# Minibinder design against a phage repressor protein

The target is a phage repressor protein from Enterobacteriaceae.

Target sequence: MKKKPLTEEQLLDAQRLKAIYDRKKKELGLSQEVLADRLGISQSAVAQIFAGKNALNLKRAVEFAEVLDVKVEEFSSTLADEARQLTKSNVTYAGAYQPGRRYPVLSSVQAGAWCEP

Starting binder, 94 residues: DILKLIDELDFKSGGKDKLFKDIEEFMKLLKKILKKPRDLAEIVKEIKGDLKDLYYSLKAMEDDDDDDEEVNDYVNELIEQFMELRRKIIARLQ

The predicted pose of the binder on its target:
């Protein structure tokens, strides 16, 4: 069984993310290996995301944005909108207190597959 | 010597298998340069990181069909960056 190809939008997100990495890697002292270590994944996984072979999900998009010191909207308006919708849902929680998390429990709220450990 | 061997590598001809072999040979030659005076150590470290990036980026496309024009353009851009890094090394050694 072959992997499903990414959508054109997902491919564009990956291309824009790679361009940001290429532009900022020298000033931030990054390599794909360093990125992989920071994200807790393999260098092959980083390369596959940049190449558009693995879909960039919201959790990864936030993680890449943090390491690259950019906002998700700089490479994916779709994922940035998704993050805003999840943040609005958390803000309507009781309405009293918003913890200091960027996307609180995003890995557990967005998709069950991302709720692990 | 090492400069002549580096200059003889041809990264733009052949398929992905030849490209991988040439990258591995280039990395071996850079290891020999690292055993020489430290003036070149920093640029060799930079080139080694970029070479690993290229290697893994190509591995990510290893199972791909060659009919994807964007994949081919992406690989060619990486090869051009690789050739530029090679030119920097050769210029520094002169």
């Amino acid at each position: 069984m072959k992997k499903k190809p990414l959508t054109e939008e997902q491919l564009l997100d990956a291309q824009r993310l790679k361009a940001i990495y290429d532009r900022k890697k020298k000033e931030l002292g990054l390599s794909q290996e360093v990125l992989a270590d920071r994200l807790g994944i393999s260098q092959s996984a980083v390369a596959q995301i940049f190449a558009g072979k693995n879909a960039l999900n919201l959790k990864r998009a936030v993680e890449f944005a943090e390491v690259l010191d950019v906002k998700v909207e700089e490479f994916s308006s779709t994922l940035a909108d998704e993050a805003r919708q999840l943040t609005k849902s958390n803000v309507t929680y009781a309405g009293a207190y918003q913890p200091g998390r960027r996307y609180p429990v995003l890995s557990s709220v967005q998709a069950g597959a991302w709720c692990e450990p | 010597d090492i400069l002549k061997l580096i200059d003889e590598l041809d990264f733009k001809s052949g398929g992905k298998d030849k490209l991988f072999k040439d990258i591995e040979e280039f990395m071996k030659l850079l290891k020999k340069i690292l055993k020489k005076p430290r003036d070149l150590a920093e640029i060799v470290k930079e080139i080694k990181g970029d070479l690993k990036d290229l290697y893994y980026s190509l591995k990510a496309m290893e199972d791909d069909d060659d009919d994807d024009e964007e994949v081919n353009d992406y690989v060619n851009e990486l090869i051009e960056q690789f050739m530029e890094l090679r030119r920097k090394i050769i210029a520094r050694l002169q």

All the structures and binding outcomes that follow come from computation, and none has been measured.

## The face of helix 3 and its neighbour, helix 4

Variant K52L+D53E+E70V is predicted to behave as a weaker binder than the starting design. In that design, Lys52 on helix 3 forms a salt bridge with the target's Glu33. The binder's Asp53 hydrogen-bonds to the target's Tyr21 and to the backbone of Gln32, against which it also rests, while Glu70 on helix 4 just brushes the target's Gln15.

The variant cannot be placed reliably on the target, so its new contacts are unknown. Leucine cannot form a salt bridge, and glutamate carries its charge one carbon farther out than aspartate. Either could matter, but the three edits cannot be judged separately.

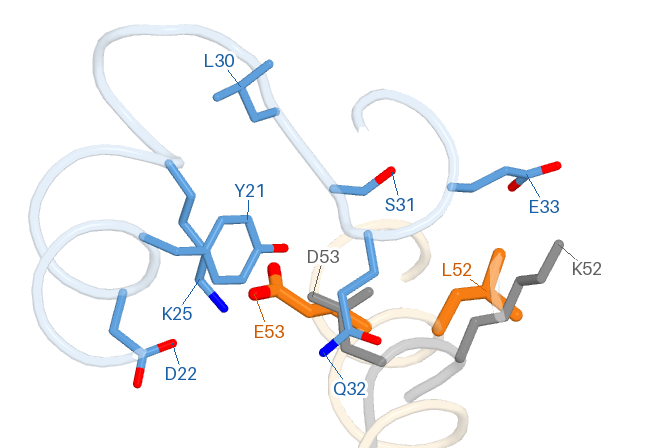
D53E and K52L laid onto the earlier pose near the target's Tyr21, Lys25, Gln32 and Glu33, with old side chains in gray, new ones in orange and target residues in blue. In every panel, a dashed line is a polar contact in that particular model; the text goes by what most predictions agree on, which may be fewer bonds.

The A60L variant also looks like a worse binder than the starting design in the predictions. Ala60, farther along helix 3, lies against the target's Ala47 and Gln48. With leucine there, no dependable binding pose emerges. A methyl group lets two helices approach closely, and a larger side chain probably holds them apart.

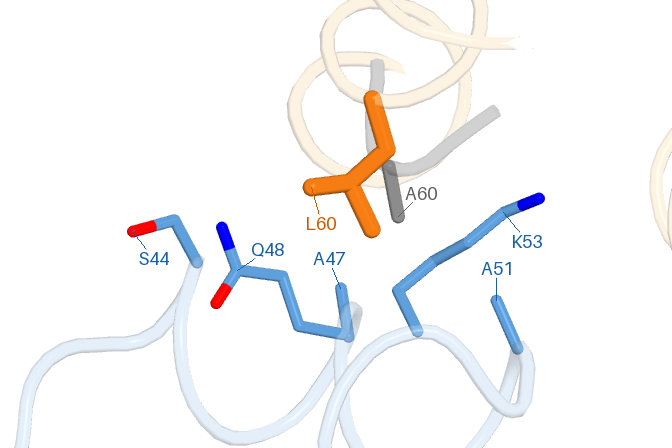
A60L beside the target's Ser44, Ala47, Gln48 and Ala51.

The computed binding call for M61V is a large gain. Met61, late in helix 3, leans on the target's Lys53, whereas valine only grazes Lys53 and Ala51. The contacts alone do not explain the improvement. One possibility is that a compact side chain fits more easily than a long, flexible one, which must give up motion on binding. M61V is carried forward, making this the best design so far.

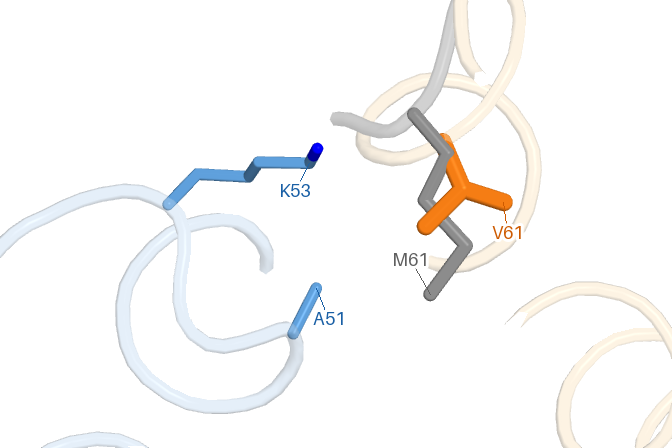
M61V beside the target's Ala51 and Lys53.

Variant Y74W behaves in the model as a severely compromised binder relative to the best design so far. Tyr74 on helix 4 sits against the target's Lys18 and Ala51, where a flat ring can cover the hydrocarbon part of the lysine and the alanine's methyl group. The tryptophan variant has no trustworthy placement. Its double ring may be too broad for the space, and it also lacks the tyrosine hydroxyl.

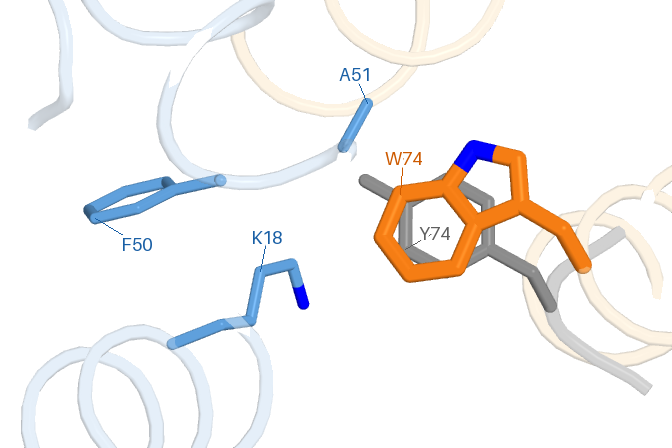
Y74W among the target's Lys18, Phe50 and Ala51.

The E46K+D50P+D53S variant looks like a far worse binder than the best design so far, by prediction. These edits remove a row of acidic residues from helix 3. Glu46 pairs with the target's Lys26, and Asp50 with both Lys25 and Lys26. Asp53 now reaches Lys25 as well as Tyr21 and Gln32.

The model leaves the variant's position uncertain. Lysine at 46 would face a like charge, proline at 50 could disrupt the helix, and serine at 53 is short and uncharged. Each is a plausible cause, and the result does not distinguish them.

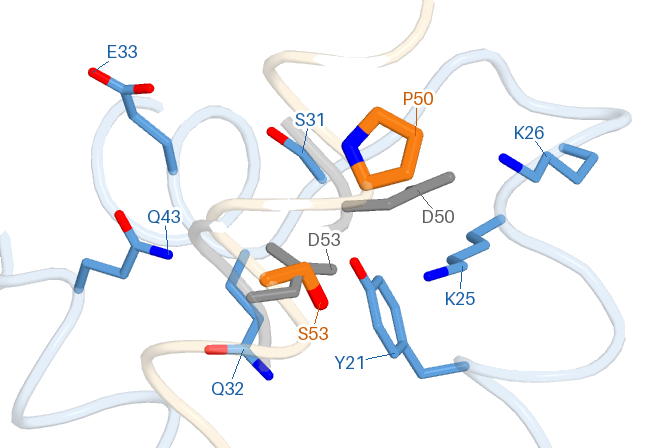
D53S and D50P laid onto the earlier pose near the target's Tyr21, Lys25, Lys26 and Gln32.

## The loop at position 64 and the helices on either side

The predicted binding call for D64S is a gain. Asp64, in the loop after helix 3, forms a salt bridge with the target's Lys53, and serine replaces this with a hydrogen bond to the same lysine. Elsewhere, the binder's Asp50 loses its pairing with the target's Lys26.

Exposed salt bridges often contribute little, because water already solvates both partners well. This loop is also crowded with acidic residues, so a small neutral side chain may ease local repulsion while keeping a polar contact. D64S joins M61V in the best design so far.

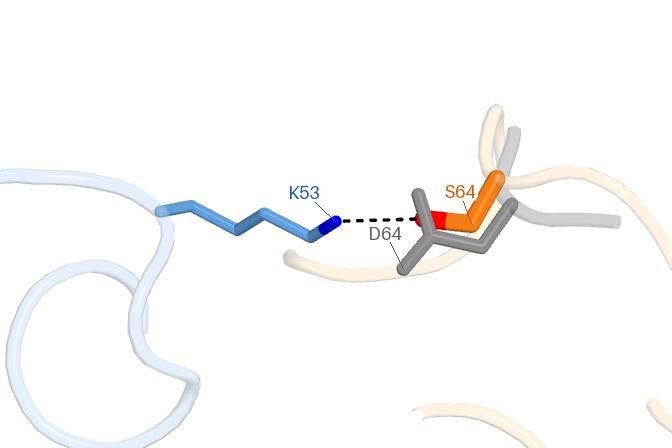
D64S beside the target's Lys53.

Variant D53N+Y74E+K88L is expected to behave as a much poorer binder than the best design so far, and its pose is unresolved. Asparagine at 53 keeps roughly the shape of aspartate, but loses the charge that pairs with the target's Lys25 and turns an acceptor into a donor. Glutamate at 74 removes the ring that covers the target's Lys18 and Ala51. Leucine at 88, on helix 4, removes a positive charge close to the target's Lys26. That last edit seems helpful in principle, but any benefit is hidden in the combined result.

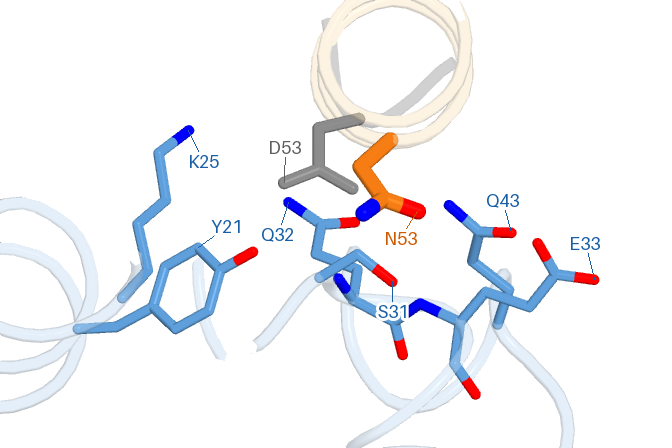
D53N laid onto the earlier pose near the target's Tyr21, Lys25 and Gln32.

In the model, the S64W variant looks like a much worse binder than the best design so far. Tryptophan gives up serine's hydrogen bond to the target's Lys53 and instead lies across Gly52 and Lys53. The distant salt bridge from the binder's Glu46 to the target's Lys26 also disappears, suggesting that the added bulk shifts the binder. Of the three residues seen at 64, the small, neutral, polar one fares best.

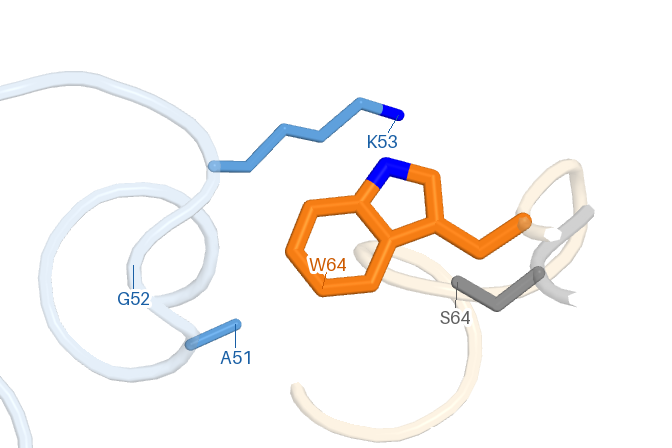
S64W beside the target's Ala51, Gly52 and Lys53.

The computed binding call for Y74W, this time in the design carrying Ser64, is a large loss. Tyrosine again starts out against the target's Lys18 and Ala51, and tryptophan again leaves the complex without a reliable arrangement. The repeat suggests that the difficulty belongs to position 74, whether the loop holds aspartate or serine.

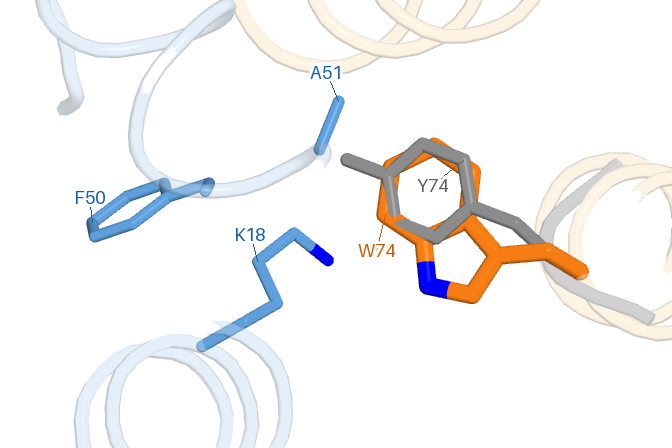
Y74W laid onto the earlier pose among the target's Lys18, Phe50 and Ala51.

Variant Y56L is predicted to behave as a badly compromised binder compared with the best design so far. Tyr56, in the middle of helix 3, covers the target's Gln43 and Ser44. With leucine, the model cannot settle on how the proteins meet. These target residues are polar, and a broad ring with a hydroxyl probably complements them better than a shorter, branched hydrocarbon.

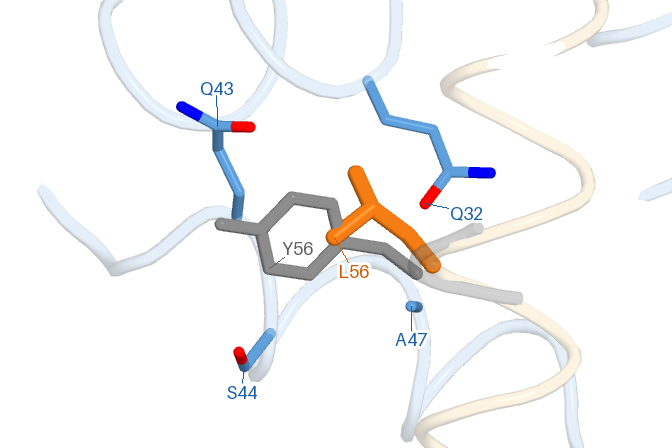
Y56L near the target's Gln32, Gln43, Ser44 and Ala47.

## Around the target's Lys18, Lys25 and Lys26

The E46Q variant looks, computationally, like a far weaker binder than the best design so far. Glutamine is nearly the same size as glutamate, so this edit mainly tests charge. The salt bridge to the target's Lys26 fades to a marginal contact, and the binder's Gln81 loses a hydrogen bond to the target's Asp22.

Compare D64S, where removing a charge is predicted to help. Ser64 keeps a hydrogen bond to its lysine, while Gln46 offers no such substitute. The value of a salt bridge evidently depends on its setting.

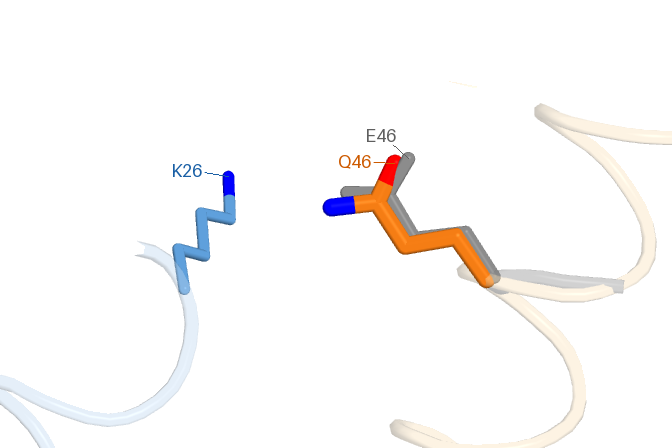
E46Q beside the target's Lys26.

The predicted binding call for Y74L is a large loss. Leucine takes the place of the ring that rests on the target's Lys18 and Ala51, and no convincing pose results. Since both the larger tryptophan and the smaller leucine fare poorly, hydrophobicity alone seems insufficient. The site probably favors tyrosine's particular shape, and perhaps its hydroxyl.

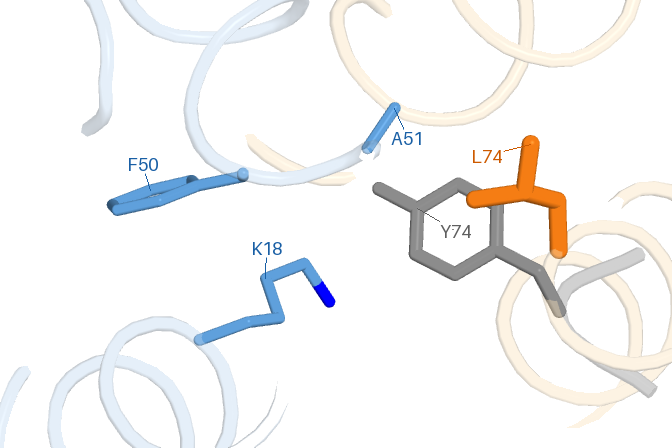
Y74L laid onto the earlier pose among the target's Lys18, Phe50 and Ala51.

Variant D53N+V61D+Y74R behaves in the predictions as a much weaker binder than the best design so far, with no clear placement. Asn53 again alters the polar network with the target's Tyr21, Lys25 and Gln32. Asp61 puts a charge where valine lightly meets the target's Ala51 and Lys53, and Arg74 would bring a positive charge toward the target's Lys18. Both variants containing D53N also replace Tyr74, so neither tells us what asparagine does alone.

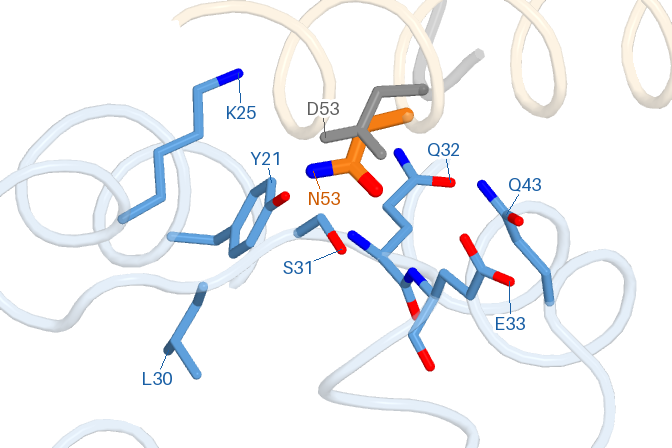
D53N laid onto the earlier pose near the target's Tyr21, Lys25, Gln32 and Gln43.

The D50N+S57N+E70F variant looks like a better binder than the best design so far in the model. On helix 3, Asn50 turns a salt bridge with the target's Lys25 into a hydrogen bond, and Asn57 preserves serine's hydrogen bond to the target's Gln32. On helix 4, Phe70 settles against the target's Leu11, which glutamate scarcely reached, making a natural hydrophobic pairing.

Other contacts shift too. The binder's Tyr74 now also meets the target's Phe50, and the target's Lys18 gains a salt bridge from Glu77 and a hydrogen bond from Gln81. The binder's Asp53 loses its salt bridge to Lys25. Closer seating of helix 4 may explain the gain, but no single edit can take the credit. All three are carried forward.

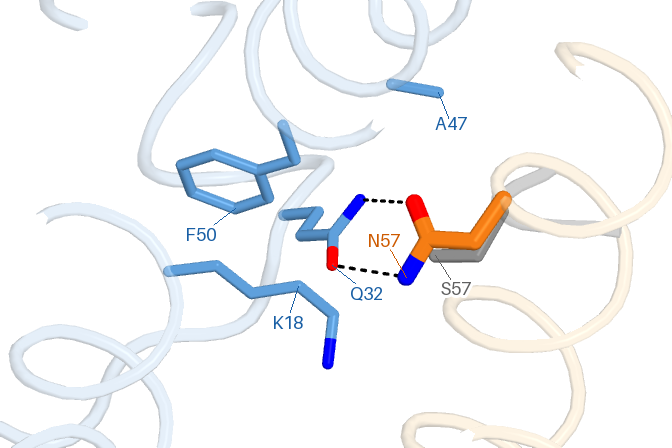
S57N with the target's Lys18, Gln32, Ala47 and Phe50.

The modelled binding call for G49D is a loss. Gly49 on helix 3 has no lasting contact with the target. Aspartate reaches the target's Ser31, but brings its negative charge close to Glu33. The binder's Glu46 also loses its salt bridge to the target's Lys26, although the binder's Lys88 no longer crowds that lysine. The new repulsion and the lost pairing probably outweigh the added contact.

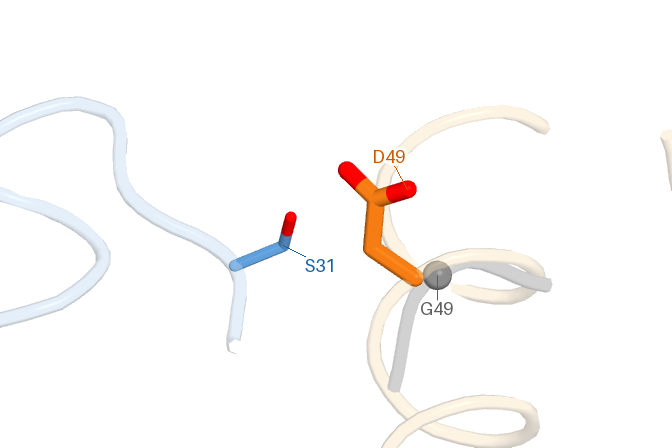
G49D beside the target's Ser31.

## Away from the contact surface, then back to helix 3

Variant L34Y is predicted to behave as an improved binder over the best design so far. Position 34 lies in a binder loop, and neither leucine nor tyrosine makes steady contact with the target. The contacts offer no explanation, though an effect on the binder's own fold is possible. L34Y is carried forward.

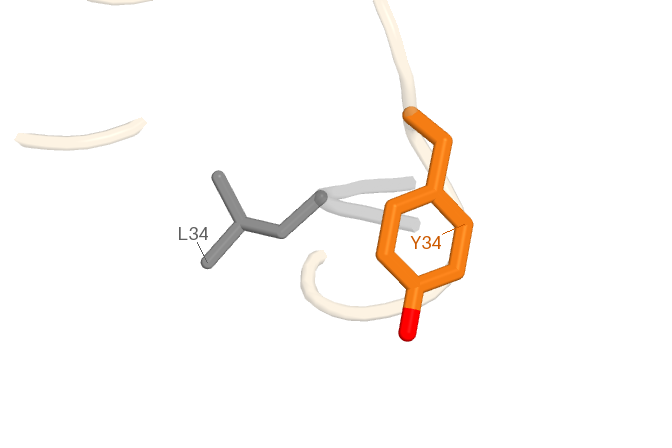
L34Y, with no target residue near enough to be drawn.

The M27L variant looks like a far worse binder than the best design so far, according to the model. Position 27 is on helix 2, and neither side chain engages the target. The only contact change is that the binder's Lys88 no longer sits close to the target's Lys26, which should not be harmful in itself. Branched leucine may disturb the packing between the binder's helices, but this is conjecture.

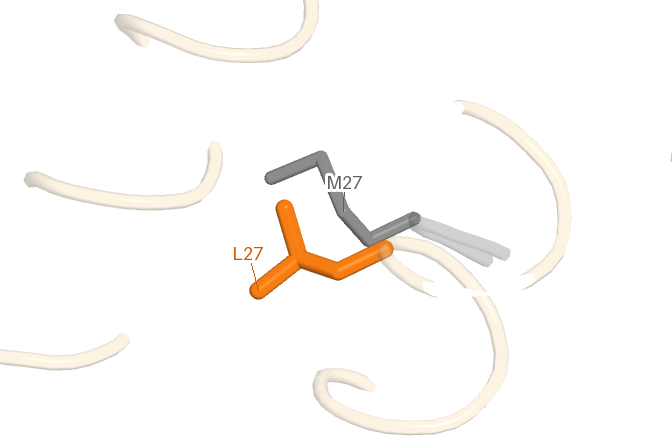
M27L, with no target residue near enough to be drawn.

The computed binding call for D53Y is a large loss. The binder's Asp53 still hydrogen-bonds to the target's Tyr21 and the Gln32 backbone, and with tyrosine the pose becomes indeterminate. A bulky ring is unlikely to reproduce the geometry of a short carboxylate. This is the only edit at 53 made alone, and it agrees with the predicted losses of every combination that replaces this aspartate.

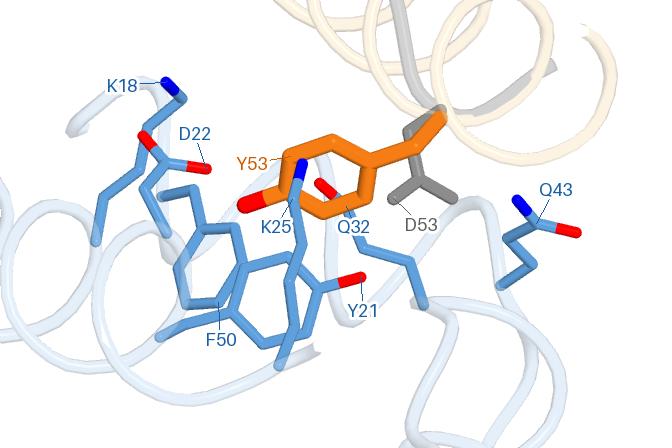
D53Y laid onto the earlier pose near the target's Tyr21, Lys25, Gln32 and Gln43.

## What this target wants from a binder

The best design overall carries L34Y+D50N+S57N+M61V+D64S+E70F. It is predicted to bind far better than the starting design, and its interface is modelled with confidence.

Final sequence: DILKLIDELDFKSGGKDKLFKDIEEFMKLLKKIYKKPRDLAEIVKEIKGNLKDLYYNLKAVEDSDDDDEFVNDYVNELIEQFMELRRKIIARLQ

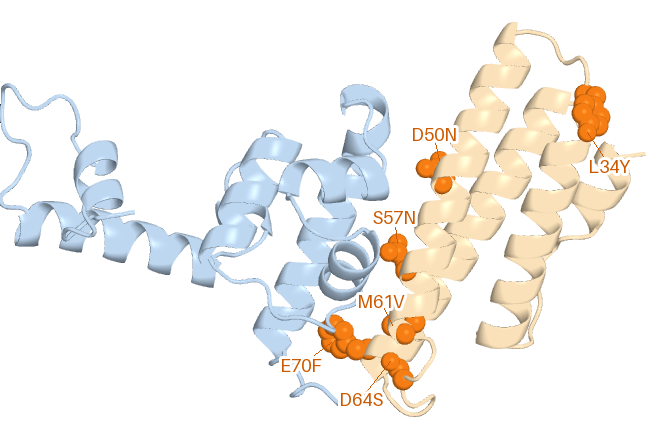
The whole final complex, with the target in pale blue, the binder in pale orange and the side chains that differ from the start as orange spheres.

On helix 3, the predictions favor a short acid at 53 for the target's Tyr21 and Gln32 backbone, and a negative charge at 46 for its Lys26. They favor tyrosine at 56 over the target's Gln43 and Ser44, a small alanine at 60 against its Ala47 and Gln48, and a compact valine at 61. The following loop prefers a small polar residue at 64 to meet the target's Lys53. The binder's Lys52 pairs with the target's Glu33, though it is never tested alone.

On helix 4, the predictions favor tyrosine at 74, against the target's Lys18, Phe50 and Ala51, with the binder's Glu77 and Gln81 adding polar contacts to Lys18. Phenylalanine at 70, on the target's Leu11, is supported only as a set with the hydrogen-bonding asparagines at 50 and 57.

The predictions argue against extra bulk at 53, 60 and 64, swapping either interface tyrosine for another hydrophobic residue, neutralizing Glu46, and placing an acid at 49 near the target's Glu33. Away from the interface they favor tyrosine at 34 and methionine at 27, so even positions that never touch the target should be edited with care.